Biochemist: The target is a bacterial pentapeptide repeat-containing protein, and the design is an 87-residue minibinder.

Target: MPSPRALTKDEVVDMVRRGESLDGADLRGTDLSGIDLAGRSLRHAKLGEALLVRANLSGTDLSGASLWHADLKYADLSGANLEDADLDFCDLEGVTLKGARIRKTTFPLRRVAMSDVMASVQTGRRLTVNEDDGDEEDPI

Starting design: MIDPEEDRELARRYEEKLDRLAGELFALKEAGASREERLKVAVKIDNAMWQVSKSDLLTRETKRALRAKFRPVHDAIYADLRFRVEQ

Here is the predicted structure of the unmutated complex.
Amino acid sequence: MPSPRALTKDEVVDMVRRGESLDGADLRGTDLSGIDLAGRSLRHAKLGEALLVRANLSGTDLSGASLWHADLKYADLSGANLEDADLDFCDLEGVTLKGARIRKTTFPLRRVAMSDVMASVQTGRRLTVNEDDGDEEDPI
Amino acid sequence: MIDPEEDRELARRYEEKLDRLAGELFALKEAGASREERLKVAVKIDNAMWQVSKSDLLTRETKRALRAKFRPVHDAIYADLRFRVEQ
Repeated sequence: MPSPRALTKDEVVDMVRRGESLDGADLRGTDLSGIDLAGRSLRHAKLGEALLVRANLSGTDLSGASLWHADLKYADLSGANLEDADLDFCDLEGVTLKGARIRKTTFPLRRVAMSDVMASVQTGRRLTVNEDDGDEEDPI
Repeated sequence: MIDPEEDRELARRYEEKLDRLAGELFALKEAGASREERLKVAVKIDNAMWQVSKSDLLTRETKRALRAKFRPVHDAIYADLRFRVEQ
């Protein structure tokens, strides 16, 4: 049954306990920090603006998921399937991607270097986010 | 706790800046400007959106409103800017 609002953390936990699918789930803006979703399927999930700080997403199937503007600081994405996932504008500070599948994954334009992403996939090295905006000529 | 007056004032300043930058980008497109010229404006839009997201002075509700208003502009600049793994 579709919800008119994004699911809460408690609802997600309950769905996991009952073995219900999270594919296509609406989790936009939900605070899922620290959640353990290791190995779960969230294909095409809507995770825009979700808080996933220190979440365990290892081995998670996130293919086609939208994580636009999600806060993923220090999340574990080791072994995750991120094919076709949209991680643009994500805060990826401290994220590890060891063994993740990143074919067709969209990464934040100026905040993580592709070389760092590839190093993390290969070794598990944690990502560092570039906060430098360069020569700002029109400050707020 | 975020000061509501500061939240509203800062939101107004970001909205004004983003409206101006969106207008600049539209004018460049109408003029047939090069990709390089459009990218300079696109980078400023991207930087402003990042600053909104990282602000400790804006409520989550205000951040969502700003993102919603400027998402079409932001999506348009990403036709040429997306960093996408091809292999």

How does it sit?

Structural biologist: The binder's first helix meets the target's acidic tail, around Glu136 and Asp138. Its second and third helices cover loops bearing Trp68, His69, Phe89 and Arg111, and its terminal loop pairs backbone to backbone with target Lys104, Thr105 and Phe107. All structures and binding changes here are computed, not measured. Each candidate is compared with the parent, the best design so far.

Biochemist: What happens with Asp46Leu, in helix 2, and Arg60Tyr, in helix 3?

Structural biologist: They are expected to hurt badly, leaving no reliable pose. Asp46 lay against target Phe89, while Arg60 hydrogen-bonded to the backbone of target Gly29 and Glu49. Either substitution could be responsible.

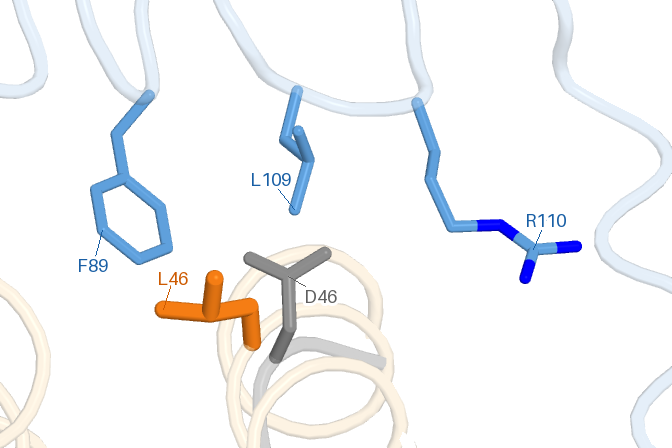
Asp46Leu near Phe89, Leu109 and Arg110, with the old side chain gray, the new one orange and target residues blue. Throughout, dashed lines are the polar contacts of just the one model drawn; some don't hold up in repeat predictions, and the text doesn't count them.

Biochemist: And Asn47His with Arg71Met?

Structural biologist: This candidate greatly underperforms in silico, and its placement is uncertain. Asn47 hydrogen-bonded to target Arg110, Arg111 and Asp133, a network a histidine ring may not fit. Arg71's packing on target Trp68 is also at stake.

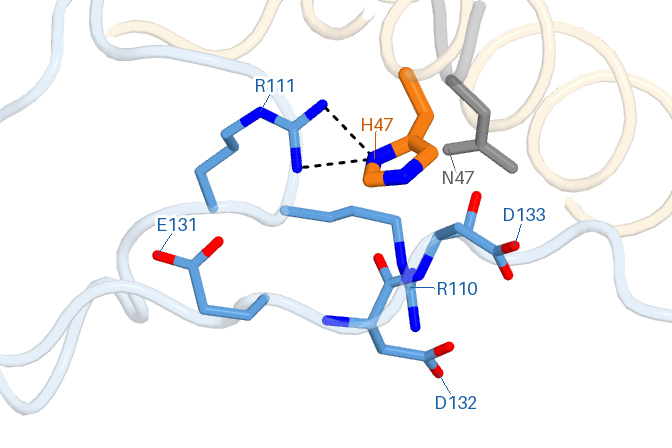
Asn47His beside target Arg110, Arg111 and Asp133.

Biochemist: How about Arg13His and Arg67Trp?

Structural biologist: They are predicted to impair binding severely, with no dependable pose. Arg13 rested on target Ile140. Arg67 formed a salt bridge with target Glu49, which neutral tryptophan cannot reproduce.

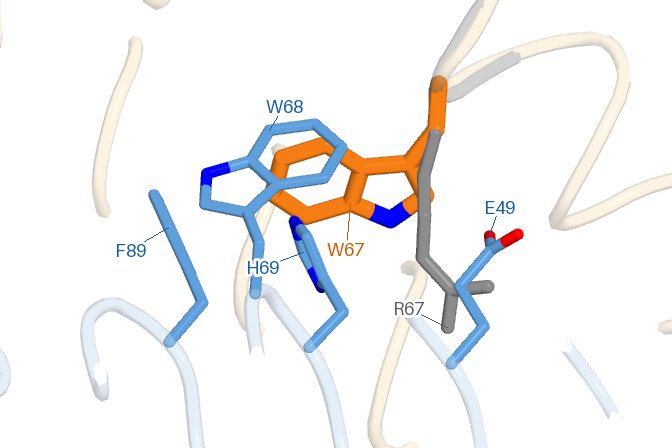
Arg67Trp laid onto the parent's pose, near target Glu49, Trp68 and His69.

Biochemist: Tyr14Lys, in helix 1, with Arg84Tyr, in the terminal loop?

Structural biologist: The pair is expected to hurt, and the arrangement becomes unclear. Tyr14 leaned on target Ile140, and binder Arg84 paired its charge with target Asp84 while hydrogen-bonding to the Lys104 backbone. Tyrosine lacks that charge.

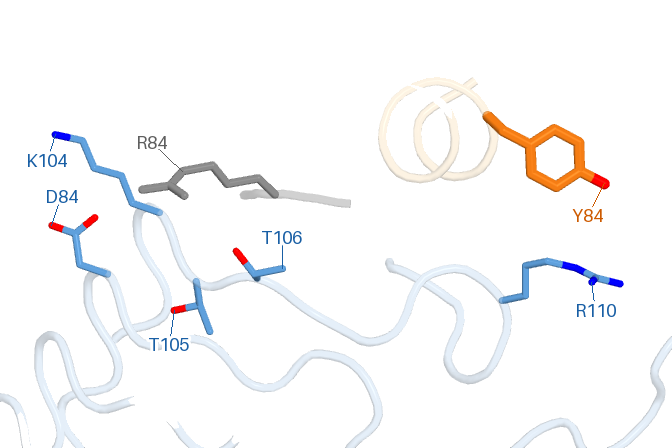
Arg84Tyr laid onto the parent's pose, near target Asp84 and Lys104.

Biochemist: What does Phe83Gln do in that loop?

Structural biologist: It is predicted to improve binding greatly and becomes the parent. Glutamine keeps the backbone pairing with target Phe107 and packing on Met114, gives up contact with Leu109, and adds hydrogen bonds to the Pro108 and Val112 backbone. Its amide probably satisfies polar groups that phenylalanine cannot. Binder Leu39 now covers target Leu109.

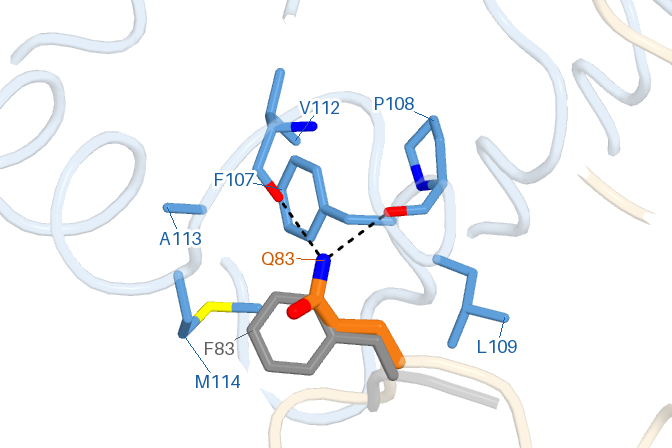
Phe83Gln among target Phe107, Pro108, Val112 and Met114.

Biochemist: Ser53Val, in helix 2, with Arg84Lys?

Structural biologist: They underperform heavily in silico, without a trustworthy pose. Ser53 only grazed target His69. Lysine retains Arg84's charge, so arginine's broader hydrogen-bonding group may matter, unless valine is at fault.

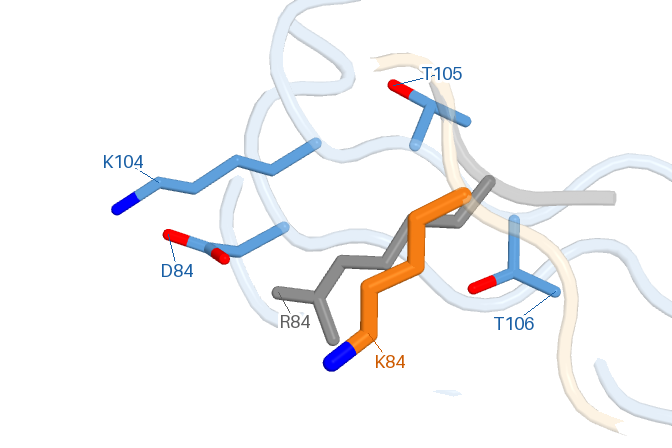
Arg84Lys near target Asp84 and Lys104.

Biochemist: Trp50Leu, also in helix 2, with Leu81Met?

Structural biologist: Together they are expected to hurt greatly, and no clear pose emerges. Trp50 spanned target Asp91, Arg111, Val129 and Glu131, a surface leucine may be too small to cover. Leu81 merely brushed target Leu109.

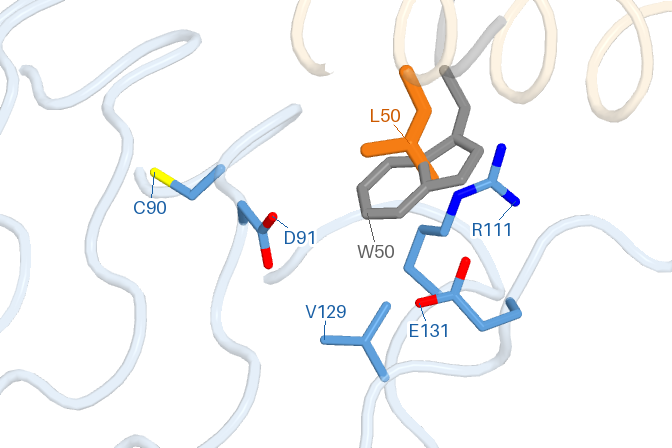
Trp50Leu amid target Asp91, Arg111, Val129 and Glu131.

Biochemist: And Gln51Glu with Leu81Pro?

Structural biologist: These are predicted to impair binding sharply, leaving the pose unresolved. Gln51 hydrogen-bonded to target Asp133, which could repel glutamate, and proline might distort the terminal loop.

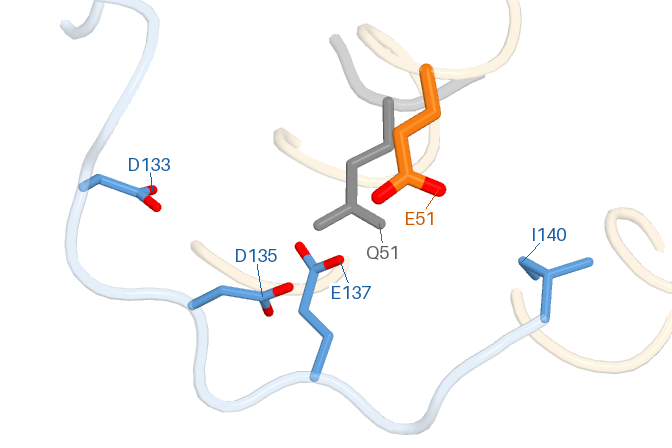
Gln51Glu near target Asp133, Asp135 and Glu137.

Biochemist: What about Asp46Glu with His74Tyr, in helix 3?

Structural biologist: This candidate outperforms the parent in silico and replaces it. Glu46 loses aspartate's salt bridge to target Arg111 but reaches Phe89 and the Leu109 and Arg110 backbone, though it lies near negatively charged Asp88. Tyr74 preserves histidine's packing on target Trp68 and Phe89 and adds a hydrogen bond to Asp88. Either could supply the gain.

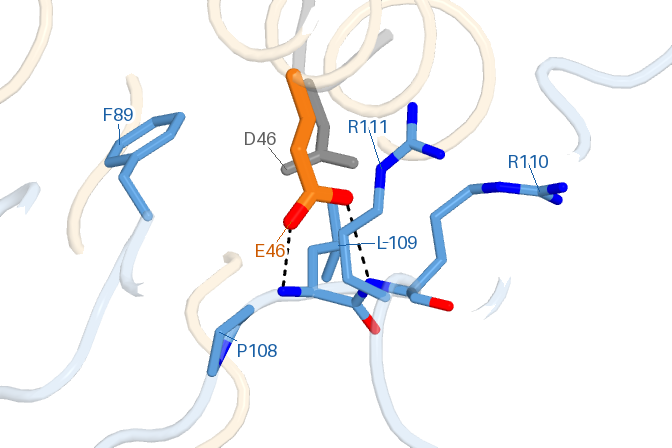
Asp46Glu beside target Phe89, Leu109, Arg110 and Arg111.

Biochemist: Glu46Arg with Arg82Tyr?

Structural biologist: They are expected to hurt substantially, with no credible placement. Arg46 would bring positive charge near target Arg110 and Arg111, while tyrosine cannot keep Arg82's salt bridge to target Asp86.

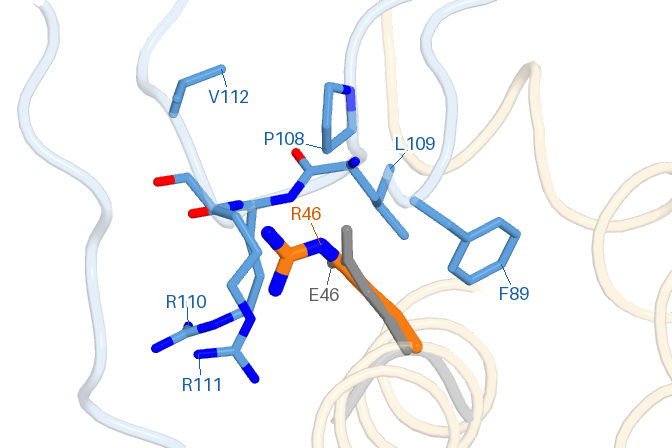
Glu46Arg laid onto the parent's pose, near target Phe89, Arg110 and Arg111.

Biochemist: Glu46Asp with Tyr74Val?

Structural biologist: That combination underperforms in silico. Asp46 regains the salt bridge to target Arg111 but loses the backbone hydrogen bonds. Val74 touches target Phe89 but no longer Trp68 or Asp88. Both side chains may simply be too short.

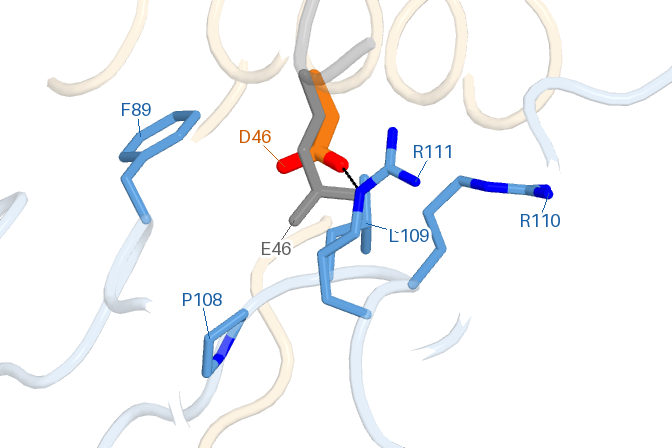
Glu46Asp near target Phe89, Leu109 and Arg111.

Biochemist: Leu39Gln, in helix 2, with Arg84Glu?

Structural biologist: They are predicted to impair binding markedly, and the pose is in doubt. Glutamine is a polar replacement for Leu39's hydrophobic contact with target Leu109, and glutamate would face the like charge of target Asp84.

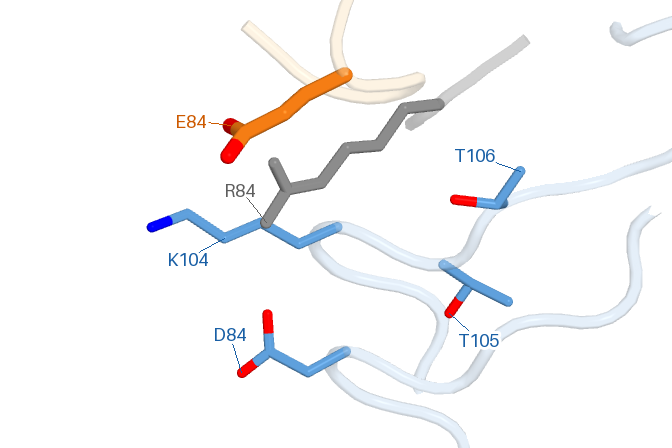
Arg84Glu near target Asp84 and Lys104.

Biochemist: Val85Tyr and Gln87Tyr, at the binder's end?

Structural biologist: These are expected to hurt. Tyr85 keeps the backbone pairing but trades packing on target Phe107 for Arg103 and Met118, perhaps fitting less snugly than valine. Residue 87 only skims target Arg103 either way.

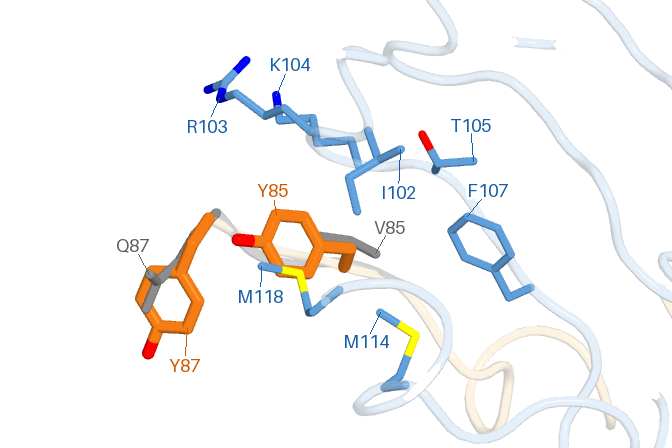
Val85Tyr and Gln87Tyr near target Ile102, Arg103, Phe107 and Met118.

Biochemist: Glu46Gln with Gln83Asn?

Structural biologist: The pair is predicted to improve binding and is carried forward. Gln46 hydrogen-bonds to target Asp88, plausibly relieving glutamate's repulsion, and still packs on Phe89 and Leu109. The shorter Asn83 retains the hydrogen bonds to target Phe107 and Pro108. Their contributions cannot be separated.

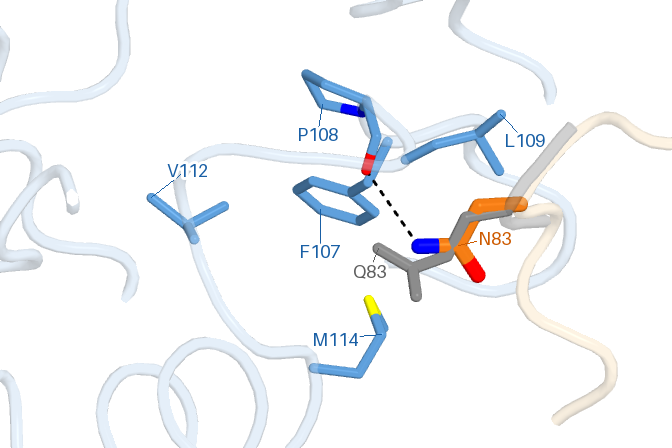
Gln83Asn beside target Phe107, Pro108 and Met114.

Biochemist: Leu39Met with Arg84Asp?

Structural biologist: This candidate underperforms badly in silico and has no convincing pose. Methionine might still cover target Leu109, whereas aspartate would turn the attraction to target Asp84 into repulsion, making it the likelier cause.

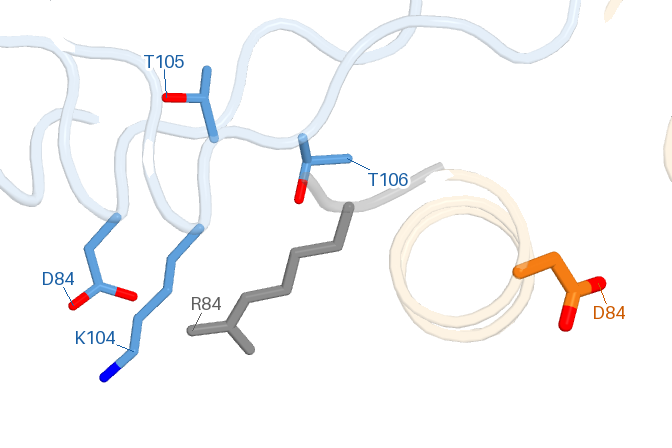
Arg84Asp laid onto the parent's pose, near target Asp84 and Lys104.

Biochemist: Arg67Asn on its own?

Structural biologist: It is expected to hurt severely. Asparagine hydrogen-bonds to target Glu49 and His69, but the salt bridge to Glu49 is gone. That suggests arginine's charge or reach matters, consistent with the earlier tryptophan result.

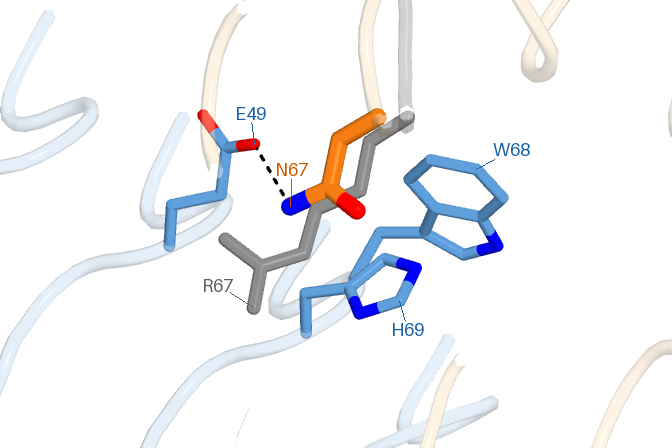
Arg67Asn near target Glu49, Trp68 and His69.

Biochemist: And Arg20Lys, in helix 1?

Structural biologist: Predicted binding is essentially unchanged, and the parent stays. Both residues form a salt bridge with target Asp138, so either positive group seems adequate.

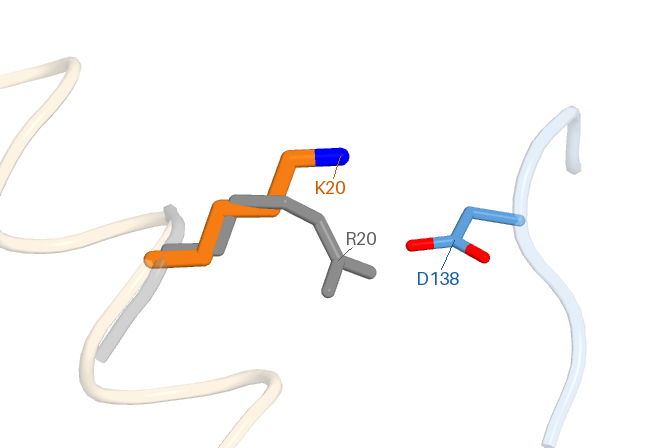
Arg20Lys beside target Asp138.

Biochemist: Arg60Ser with Gln87Tyr?

Structural biologist: They are predicted to impair binding. Serine loses Arg60's hydrogen bond to the target Gly29 backbone, and Tyr87 makes only glancing contacts around target Ile102 and Met118, apparently too little to compensate.

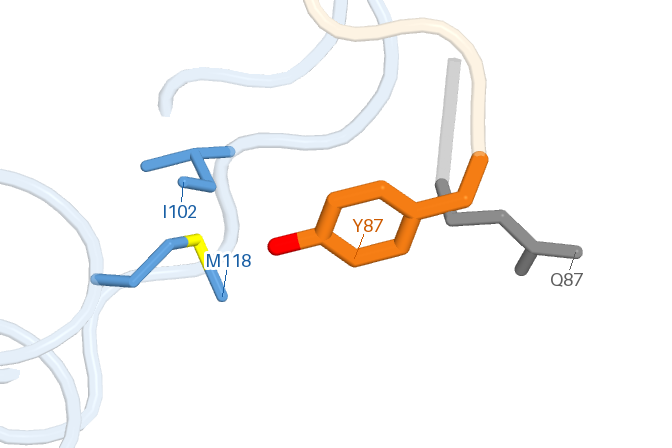
Gln87Tyr near target Ile102 and Met118.

Biochemist: Which design is best overall?

Structural biologist: The one carrying Asp46Gln, His74Tyr and Phe83Asn relative to the start, which it far outperforms in silico, with a confidently predicted interface.

Final design: MIDPEEDRELARRYEEKLDRLAGELFALKEAGASREERLKVAVKIQNAMWQVSKSDLLTRETKRALRAKFRPVYDAIYADLRNRVEQ

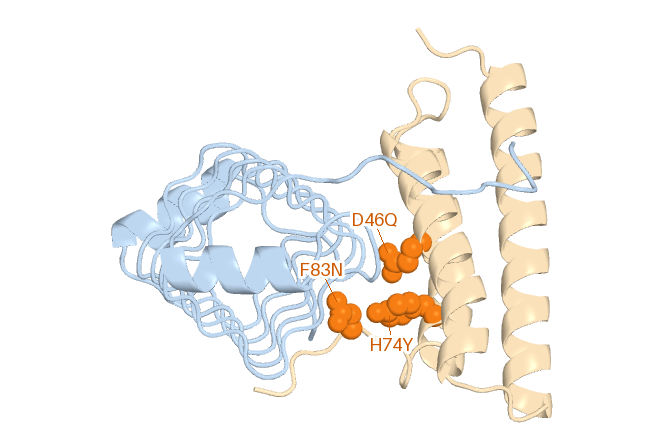
The final complex, with the target pale blue, the binder pale orange and side chains differing from the start as orange spheres.

Biochemist: So what does this target want from a binder?

Structural biologist: The predictions favor an amide at binder position 83, hydrogen-bonding to the backbone around target Pro108, and arginine at 67, facing target Glu49. Single substitutions support both. At 20, arginine or lysine serves against target Asp138.

The remaining evidence comes from paired substitutions and is less certain. It favors Gln46 and Tyr74, both packing on target Phe89 and hydrogen-bonding to Asp88. It also favors keeping the broad ring of Trp50, the polar Asn47 and Gln51, Arg60 for its reach to the target backbone, compact Val85, and binder Arg84 opposite target Asp84. Avoid acids facing the target's aspartates, removing the arginines' charge pairs, shrinking the aromatics at 50 and 74, and adding bulk at the binder's end.